User: The target is a bacterial plasmid stabilization system protein: MPHVIVTAGAAEGLERCRQFLATKAPEAARRAGQAIERQLRLLETAPDIGRPFPEMPELRELVIAFGDSGYVALYRHEPTADAVYVLAFRHQKEAGY

The starting antibody Fv, numbered sequentially along its heavy (H:) and light (L:) chains, is: VH: EVQLVQSGAEVKKPGESLKISCKGSGYRFASYGIAWVRQMPGKGLEWMGMILLVISDTRYSPSFQGQVTISADKSITTAYLQWSSLKASDTAMYYCARLVNERGSRLDYWGQGTLVTVSS VL: DIVMTQTPLSSPVTLGQPASISCRSSQSLVYSDGYNGLSWLQQRPGQPPRLLIYKASNRFSGVPDRFSGSGAGTDFTLKISRVEAEDVGVYYCMQGFRLPYTFGGGTKVEIK

A model of the two together, with the target as the first chain:
Amino acid sequence: MPHVIVTAGAAEGLERCRQFLATKAPEAARRAGQAIERQLRLLETAPDIGRPFPEMPELRELVIAFGDSGYVALYRHEPTADAVYVLAFRHQKEAGY
Amino acid sequence: EVQLVQSGAEVKKPGESLKISCKGSGYRFASYGIAWVRQMPGKGLEWMGMILLVISDTRYSPSFQGQVTISADKSITTAYLQWSSLKASDTAMYYCARLVNERGSRLDYWGQGTLVTVSS
Amino acid sequence: DIVMTQTPLSSPVTLGQPASISCRSSQSLVYSDGYNGLSWLQQRPGQPPRLLIYKASNRFSGVPDRFSGSGAGTDFTLKISRVEAEDVGVYYCMQGFRLPYTFGGGTKVEIK
Repeated sequence: MPHVIVTAGAAEGLERCRQFLATKAPEAARRAGQAIERQLRLLETAPDIGRPFPEMPELRELVIAFGDSGYVALYRHEPTADAVYVLAFRHQKEAGY
Repeated sequence: EVQLVQSGAEVKKPGESLKISCKGSGYRFASYGIAWVRQMPGKGLEWMGMILLVISDTRYSPSFQGQVTISADKSITTAYLQWSSLKASDTAMYYCARLVNERGSRLDYWGQGTLVTVSS
Repeated sequence: DIVMTQTPLSSPVTLGQPASISCRSSQSLVYSDGYNGLSWLQQRPGQPPRLLIYKASNRFSGVPDRFSGSGAGTDFTLKISRVEAEDVGVYYCMQGFRLPYTFGGGTKVEIK
């Protein structure tokens, strides 16, 4: 099973999303954190579950539903390194990466 | 408000180097890409390439690969386009634009343009 | 590379009348979720381009509702319901689906 590695870009995105939601709804922030963790953990067993990113075909997007919208994680599966690198993270309503 | 402010017009001779700039403000600069677009006099738009700051990745159109260098300095929220040796055929307007890199990538905010004139 | 073909090359229009611009891509621009990677840009005389429409039909912030986009796959249309003097300029479609990103050749809208 590949190791899931959160890069600096993704860690910044995760913290940004956590801070935004925690300011508005702390209970929802906790539930969102749990949902995000569960979804990222799926990459350990199903690293190709995310949709292909056609503009950069070595990358995939994991869409994480939460409430009325959700989050997106941009990641790269590296089979030769037995790893998944999570490169960026955002809320769906943010204007991309 | 989102703004992209480019460096001023340039008049150069063939063989000279040039580095033009695009300074972003009003948004989290490191969270988006910057694309460069050429418009030759009286012509349409050509995508030259982009830098994706979140993942530290630079991509070029095949037509511009090896012809220019795209870079950025996050600490001053500035992207750059540079030539090591200009040609007369590089005479054009050059735009930077903020790239939203997602499904259906798009250029949502544009700089005012930098006119580069290369002549003997 | 995905080739983007615009028609017409020039569109002279009477003030207050509709205008319609077509864009055709050499490959489908449809993502698996049904969205299309197609944008429309406006370039007024002497100005930089500005985004009008993204994902084929979404109006960008600040764009008047007289601009609308439609189409899917390989065939896309930009409509201006009632052309105003400020709408004079060149309109470009752009695909943001696959690198390298590419533009159509442009359609000049003029008041006749």

All structures and effects on binding here are a model's predictions, not measurements.

What do H:p.Val54Ile and H:p.Asn101Pro do together?

Model: This mutant ranks far lower than its parent, the starting design. In the parent, H:Val54 rests against target Ala88 and H:Asn101 against target Phe53. The mutant cannot be placed reliably, so its contacts are unknown. Proline may distort CDR-H3, but neither mutation is tested alone.

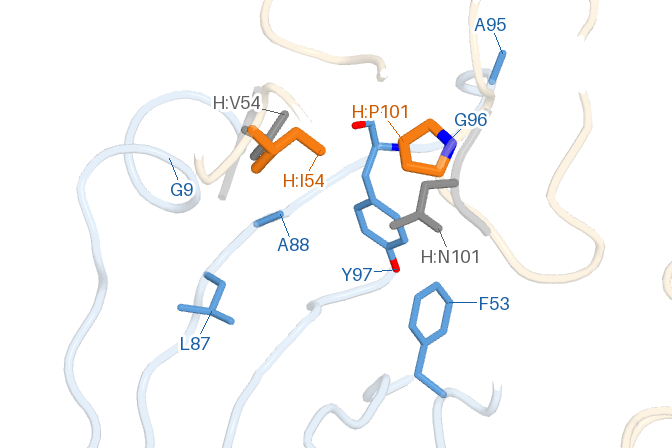
H:p.Val54Ile and H:p.Asn101Pro overlaid on the parent's pose, with old side chains gray, new ones orange and target residues, including Phe53 and Ala88, blue. Dashes in these pictures mark polar contacts in a single prediction; the text goes by what most predictions agree on, which may be fewer bonds.

User: What about H:p.Val54Ile with H:p.Glu102Tyr?

Model: The pair is predicted to weaken binding greatly. H:Glu102 forms a salt bridge with target Arg90 and touches Gly96, and tyrosine cannot supply that charge. The pose is again uncertain, and the isoleucine shared with the previous mutant could also be responsible.

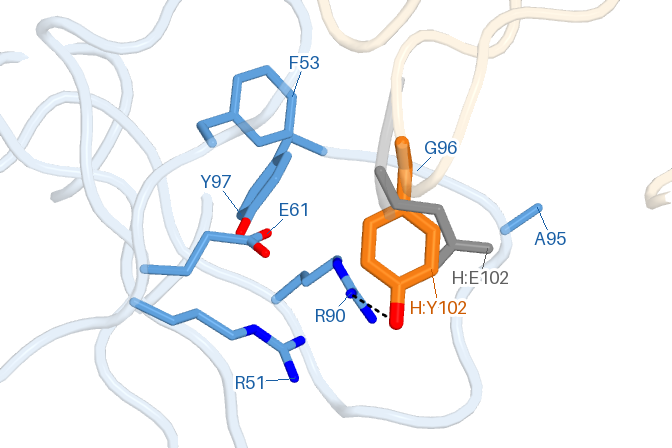
H:p.Glu102Tyr near target Arg90 and Gly96.

User: And L:p.Phe97Tyr?

Model: It ranks about level, so the parent stays. Phenylalanine only grazes target Pro54 and Glu55, whereas tyrosine packs against Pro54 and makes a backbone hydrogen bond with Glu55. Meanwhile H:Asp57 loses contact with target Met56, perhaps offsetting the gain.

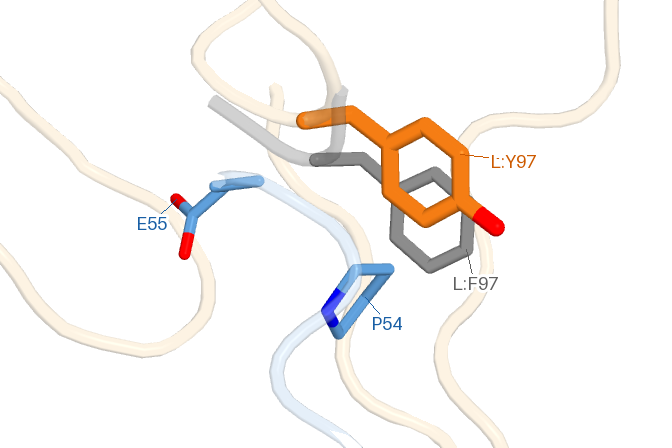
L:p.Phe97Tyr beside target Pro54 and Glu55.

User: How does H:p.Arg103Glu fare?

Model: It is computed to be unfavorable. H:Arg103 lies against target Arg51 despite their like charges and hydrogen-bonds to the backbone of Pro52. Glutamate looks complementary to Arg51, but its side chain cannot donate that bond, which may matter more. No dependable pose is available to check this.

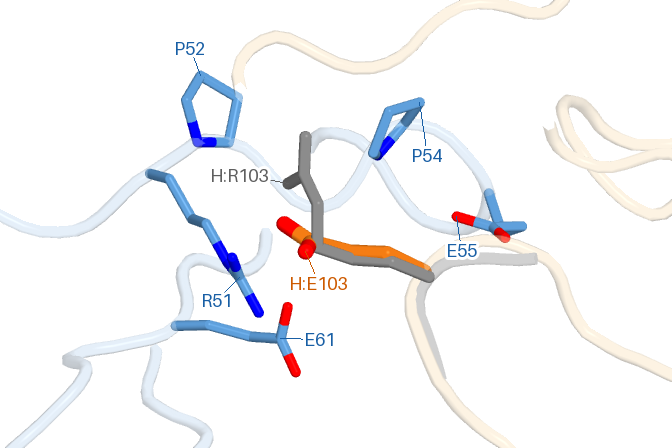
H:p.Arg103Glu overlaid on the parent's pose near target Arg51 and Pro52.

User: What does H:p.Asn101Arg do?

Model: Predicted binding is essentially unchanged, and the mutation is not kept. Arginine retains the contact with target Phe53, adds a salt bridge to Glu55, and meets Tyr97 through packing and a backbone hydrogen bond. However, H:Glu102 loses target Arg90 and Gly96, and the hydrogen bond to Glu55 passes from L:Tyr31 to L:Tyr101. Gains and losses appear to cancel.

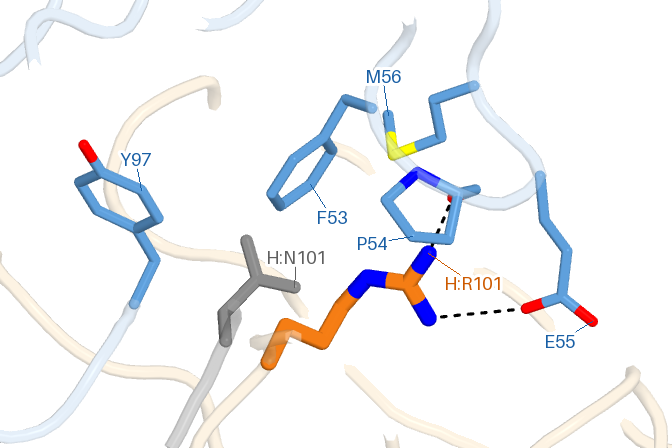
H:p.Asn101Arg with target Phe53, Glu55 and Tyr97.

User: And H:p.Asn101Leu with L:p.Tyr101Arg?

Model: This mutant is more likely to bind, by the model, and becomes the parent. H:Leu101 sits against target Phe53 as asparagine did, offering the ring a nonpolar partner. L:Arg101 turns simple packing with target Glu55 into a salt bridge. Either could explain the gain.

Elsewhere, H:Ile55 moves from target Met56 to Leu59 and L:Phe97 settles on Pro54, while H:Val54 loses its packing with Ala88 and H:Asp57 with Met56.

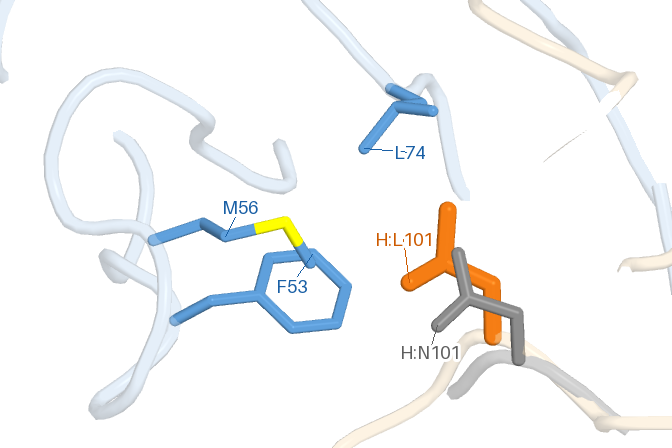
H:p.Asn101Leu among target Phe53, Met56 and Leu74.

User: What happens with H:p.Tyr32Leu and H:p.Ser105Asp?

Model: Together they are computed to be strongly unfavorable. H:Tyr32 covers target Ala95 and Gly96, but leucine meets Tyr97 instead. H:Ser105 brushes target Glu55, while aspartate finds no lasting partner. The pose shifts, separating L:Arg101 from Glu55 and H:Ile55 from Leu59. Losing the ring or placing an acid near Glu55 could be the cause.

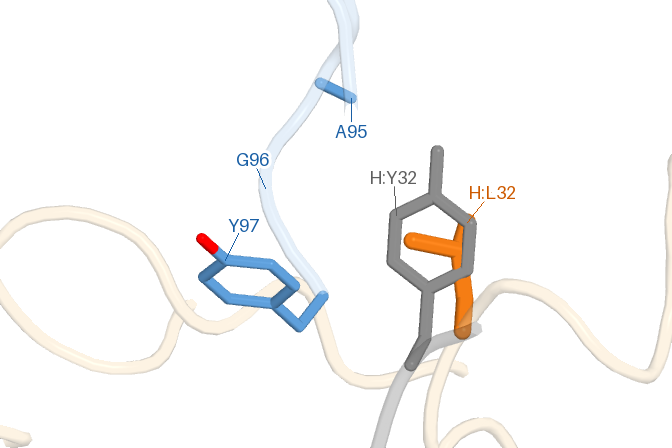
H:p.Tyr32Leu near target Ala95, Gly96 and Tyr97.

User: How about H:p.Val54Leu with H:p.Leu101Tyr?

Model: That mutant ranks lower. H:Leu54 packs against target Leu74, Ala88 and Tyr97, which valine hardly reaches, and H:Tyr101 trades target Phe53 for Tyr97. H:Ser105 gains a hydrogen bond to target Glu55, while H:Arg59 comes off Met56. The lost Phe53 and Met56 packing may outweigh the additions, though the two mutations cannot be judged separately.

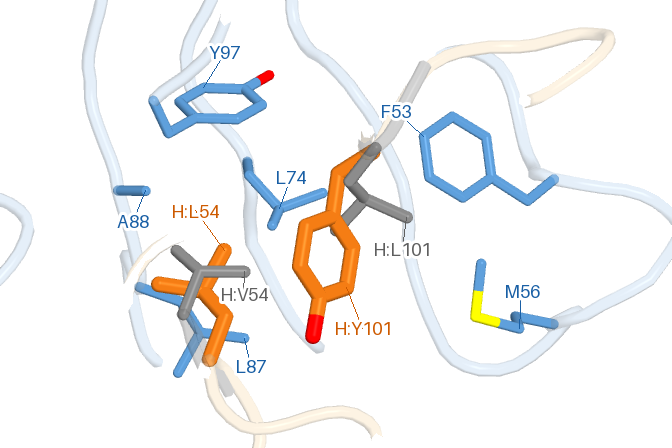
H:p.Val54Leu and H:p.Leu101Tyr with target Phe53, Leu74, Ala88 and Tyr97.

User: What is the effect of L:p.Tyr31Asp?

Model: It is predicted to strengthen binding and is carried forward. Tyrosine rests on target Pro54 and aspartate only skims it, so the local contact does not explain the result. The benefit may be indirect: H:Leu101 gains packing and a backbone hydrogen bond with target Tyr97, and H:Arg103 reaches Pro54, although H:Ile55 loses Leu59.

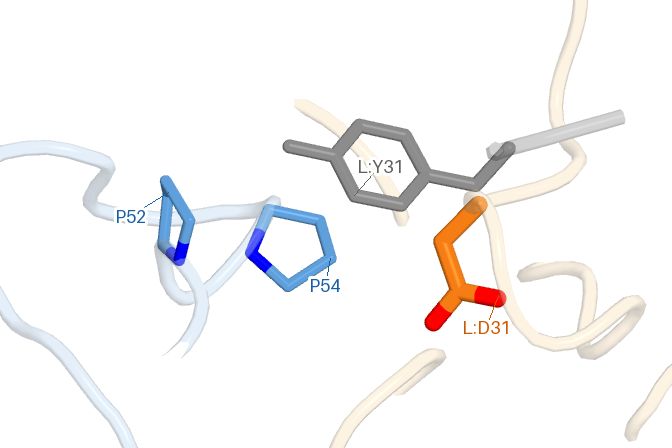
L:p.Tyr31Asp beside target Pro52 and Pro54.

User: And H:p.Glu102Phe with L:p.Leu99Arg?

Model: By the model, this mutant is much less likely to bind. H:Glu102 has only glancing contacts in this parent, while phenylalanine presses against target Phe53, Arg90, Gly96 and Tyr97. L:Arg99 scarcely reaches target Glu55, where leucine packs. The pose shifts and H:Leu101 loses its hold on Tyr97, suggesting that one or both larger side chains fit poorly.

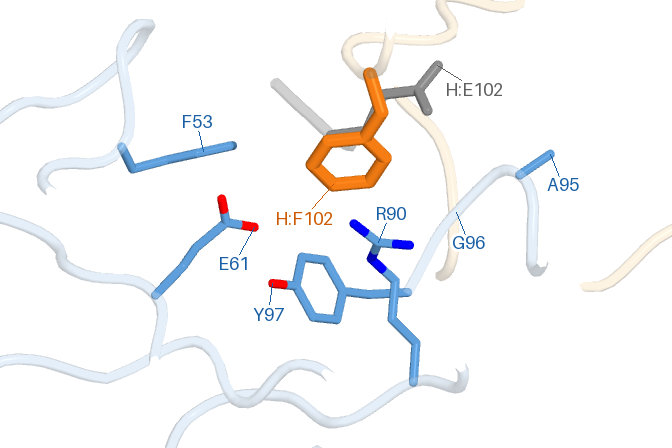
H:p.Glu102Phe among target Phe53, Arg90, Gly96 and Tyr97.

User: What about H:p.Leu52Asp with H:p.Val54Lys?

Model: They rank far below the parent. H:Leu52 lies against target Met56, and H:Val54 lightly touches Gly9, Leu87, Ala88 and Tyr97. The mutant has no trustworthy pose. A plausible reason is the cost of stripping water from charged side chains at this largely nonpolar patch.

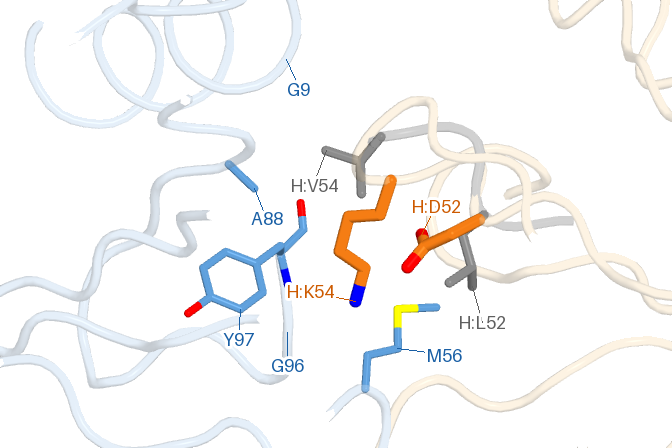
H:p.Leu52Asp and H:p.Val54Lys near target Met56, Ala88 and Tyr97.

User: How does H:p.Arg103Phe compare?

Model: It is predicted to weaken binding. Phenylalanine still meets target Arg51 and Pro54 but gives up arginine's Phe53 contact, hydrogen bond to the Pro52 backbone and salt bridge with Glu61. Target Tyr97 also leaves H:Leu101 and hydrogen-bonds with H:Arg28 and H:Ser31. Taken with the glutamate result, this suggests arginine's polar contacts outweigh any repulsion from Arg51.

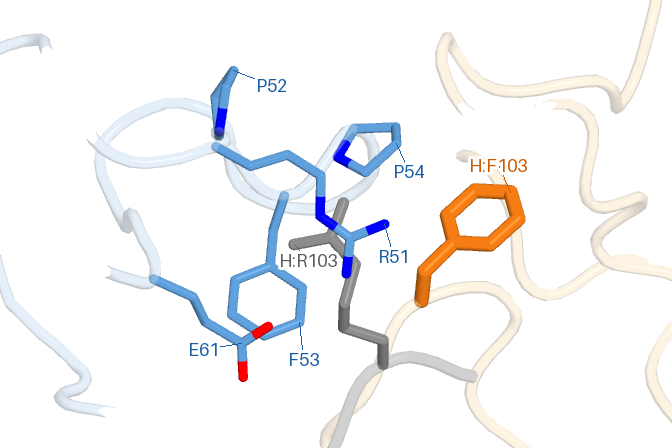
H:p.Arg103Phe with target Arg51, Pro52, Pro54 and Glu61.

User: What do L:p.Phe97Lys and L:p.Leu99Lys do?

Model: The combination is computed to be highly unfavorable. In the parent, L:Phe97 covers target Pro54 and shares a backbone hydrogen bond with Glu55, which L:Leu99 also touches. The mutant's placement is uncertain, but this stretch may need nonpolar packing more than extra positive charge.

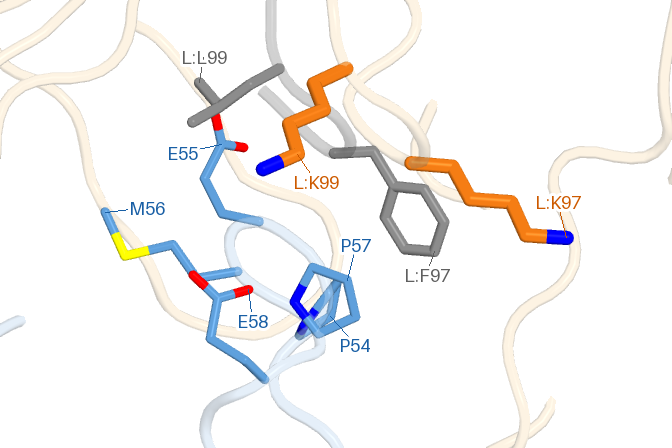
L:p.Phe97Lys and L:p.Leu99Lys along target Pro54 to Glu58.

User: And H:p.Ser31Asp with H:p.Asp57Thr?

Model: The ranking hardly moves, and the parent is retained. H:Ser31 grazes target Tyr97, whereas aspartate forms a salt bridge with Arg16 on a target helix. Neither residue at heavy position 57 makes a consistent contact. The new bridge brings no evident net benefit in this pairing.

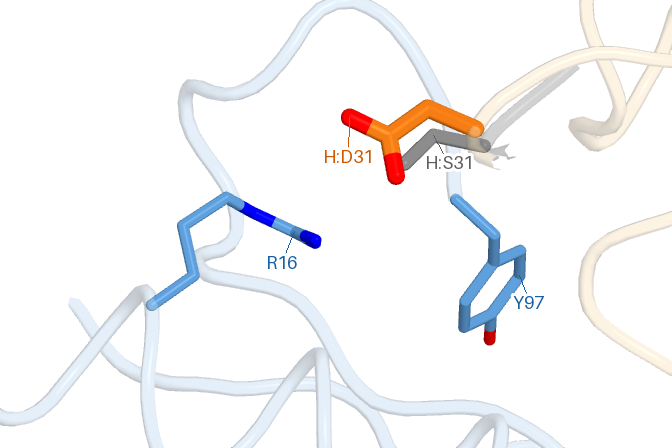
H:p.Ser31Asp near target Arg16 and Tyr97.

User: What about H:p.Arg28His?

Model: It is computed to be about neutral and is not adopted. H:Arg28 forms a salt bridge with target Glu12 but also sits near the positive Arg16. Histidine holds neither, so an attraction and a repulsion may disappear together.

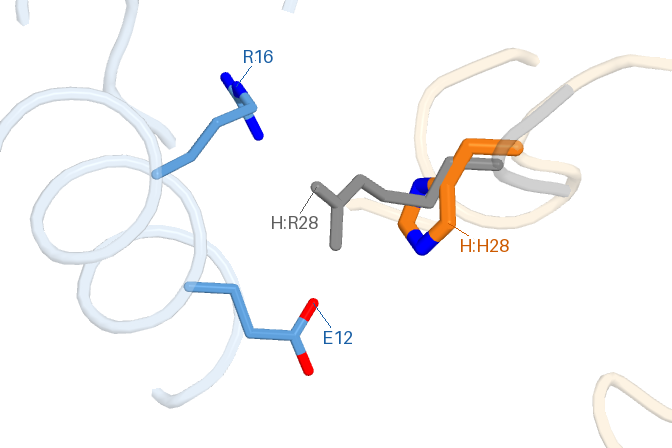
H:p.Arg28His with target Glu12 and Arg16.

User: How does H:p.Tyr32Phe fare?

Model: It ranks higher and becomes the parent. Tyrosine by now only brushes target Ala95, while phenylalanine packs against Ala95 and Gly96. Removing the hydroxyl may let the ring sit closer. H:Arg28 switches its salt bridge from target Glu12 to Glu94, leans on Arg16 and hydrogen-bonds to the Tyr97 backbone, as H:Leu101 releases Tyr97.

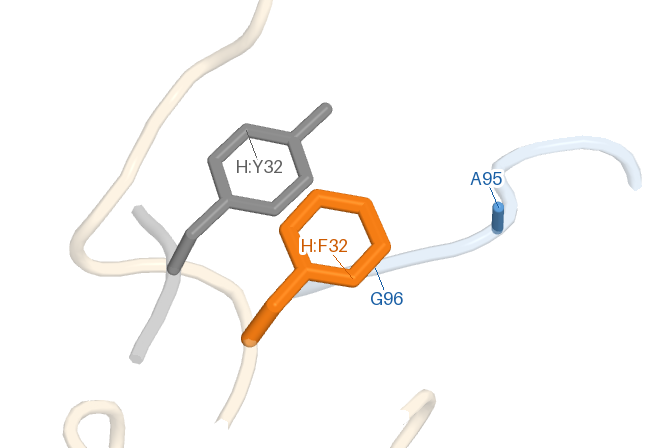
H:p.Tyr32Phe beside target Ala95 and Gly96.

User: Which design ranks highest overall?

Model: The one carrying H:p.Tyr32Phe, H:p.Asn101Leu, L:p.Tyr31Asp and L:p.Tyr101Arg. It ranks far above the start, with moderate confidence in its predicted interface: VH: EVQLVQSGAEVKKPGESLKISCKGSGYRFASFGIAWVRQMPGKGLEWMGMILLVISDTRYSPSFQGQVTISADKSITTAYLQWSSLKASDTAMYYCARLVLERGSRLDYWGQGTLVTVSS VL: DIVMTQTPLSSPVTLGQPASISCRSSQSLVDSDGYNGLSWLQQRPGQPPRLLIYKASNRFSGVPDRFSGSGAGTDFTLKISRVEAEDVGVYYCMQGFRLPRTFGGGTKVEIK

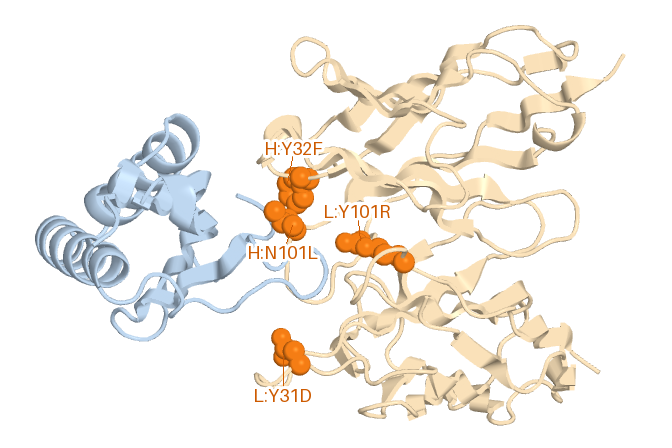
The whole final complex, with the target pale blue, the binder pale orange and side chains that differ from the start as orange spheres.

User: What does this target want from a binder?

Model: The predictions favor nonpolar packing with a few well-placed charges. Along the target's Arg51 to Glu58 loop, H:Leu101 meets Phe53, L:Phe97 meets Pro54, L:Leu99 meets Glu55 and H:Leu52 meets Met56. L:Arg101 and H:Arg59 pair with Glu55 and Glu58, while H:Arg103 is preferred over glutamate or phenylalanine beside Arg51. Near Pro54, L:Asp31 outranks tyrosine.

At the target's tail, they favor H:Phe32 over Ala95 and Gly96, with H:Arg28, H:Ser31 and H:Val54 holding Tyr97. H:Ile55 covers the target's strand residues Leu59 and Leu87.

They disfavor charges at heavy positions 52 and 54 or light positions 97 and 99, proline or tyrosine at heavy 101, and aromatic rings at heavy 102, although each of these cautions rests on paired mutations.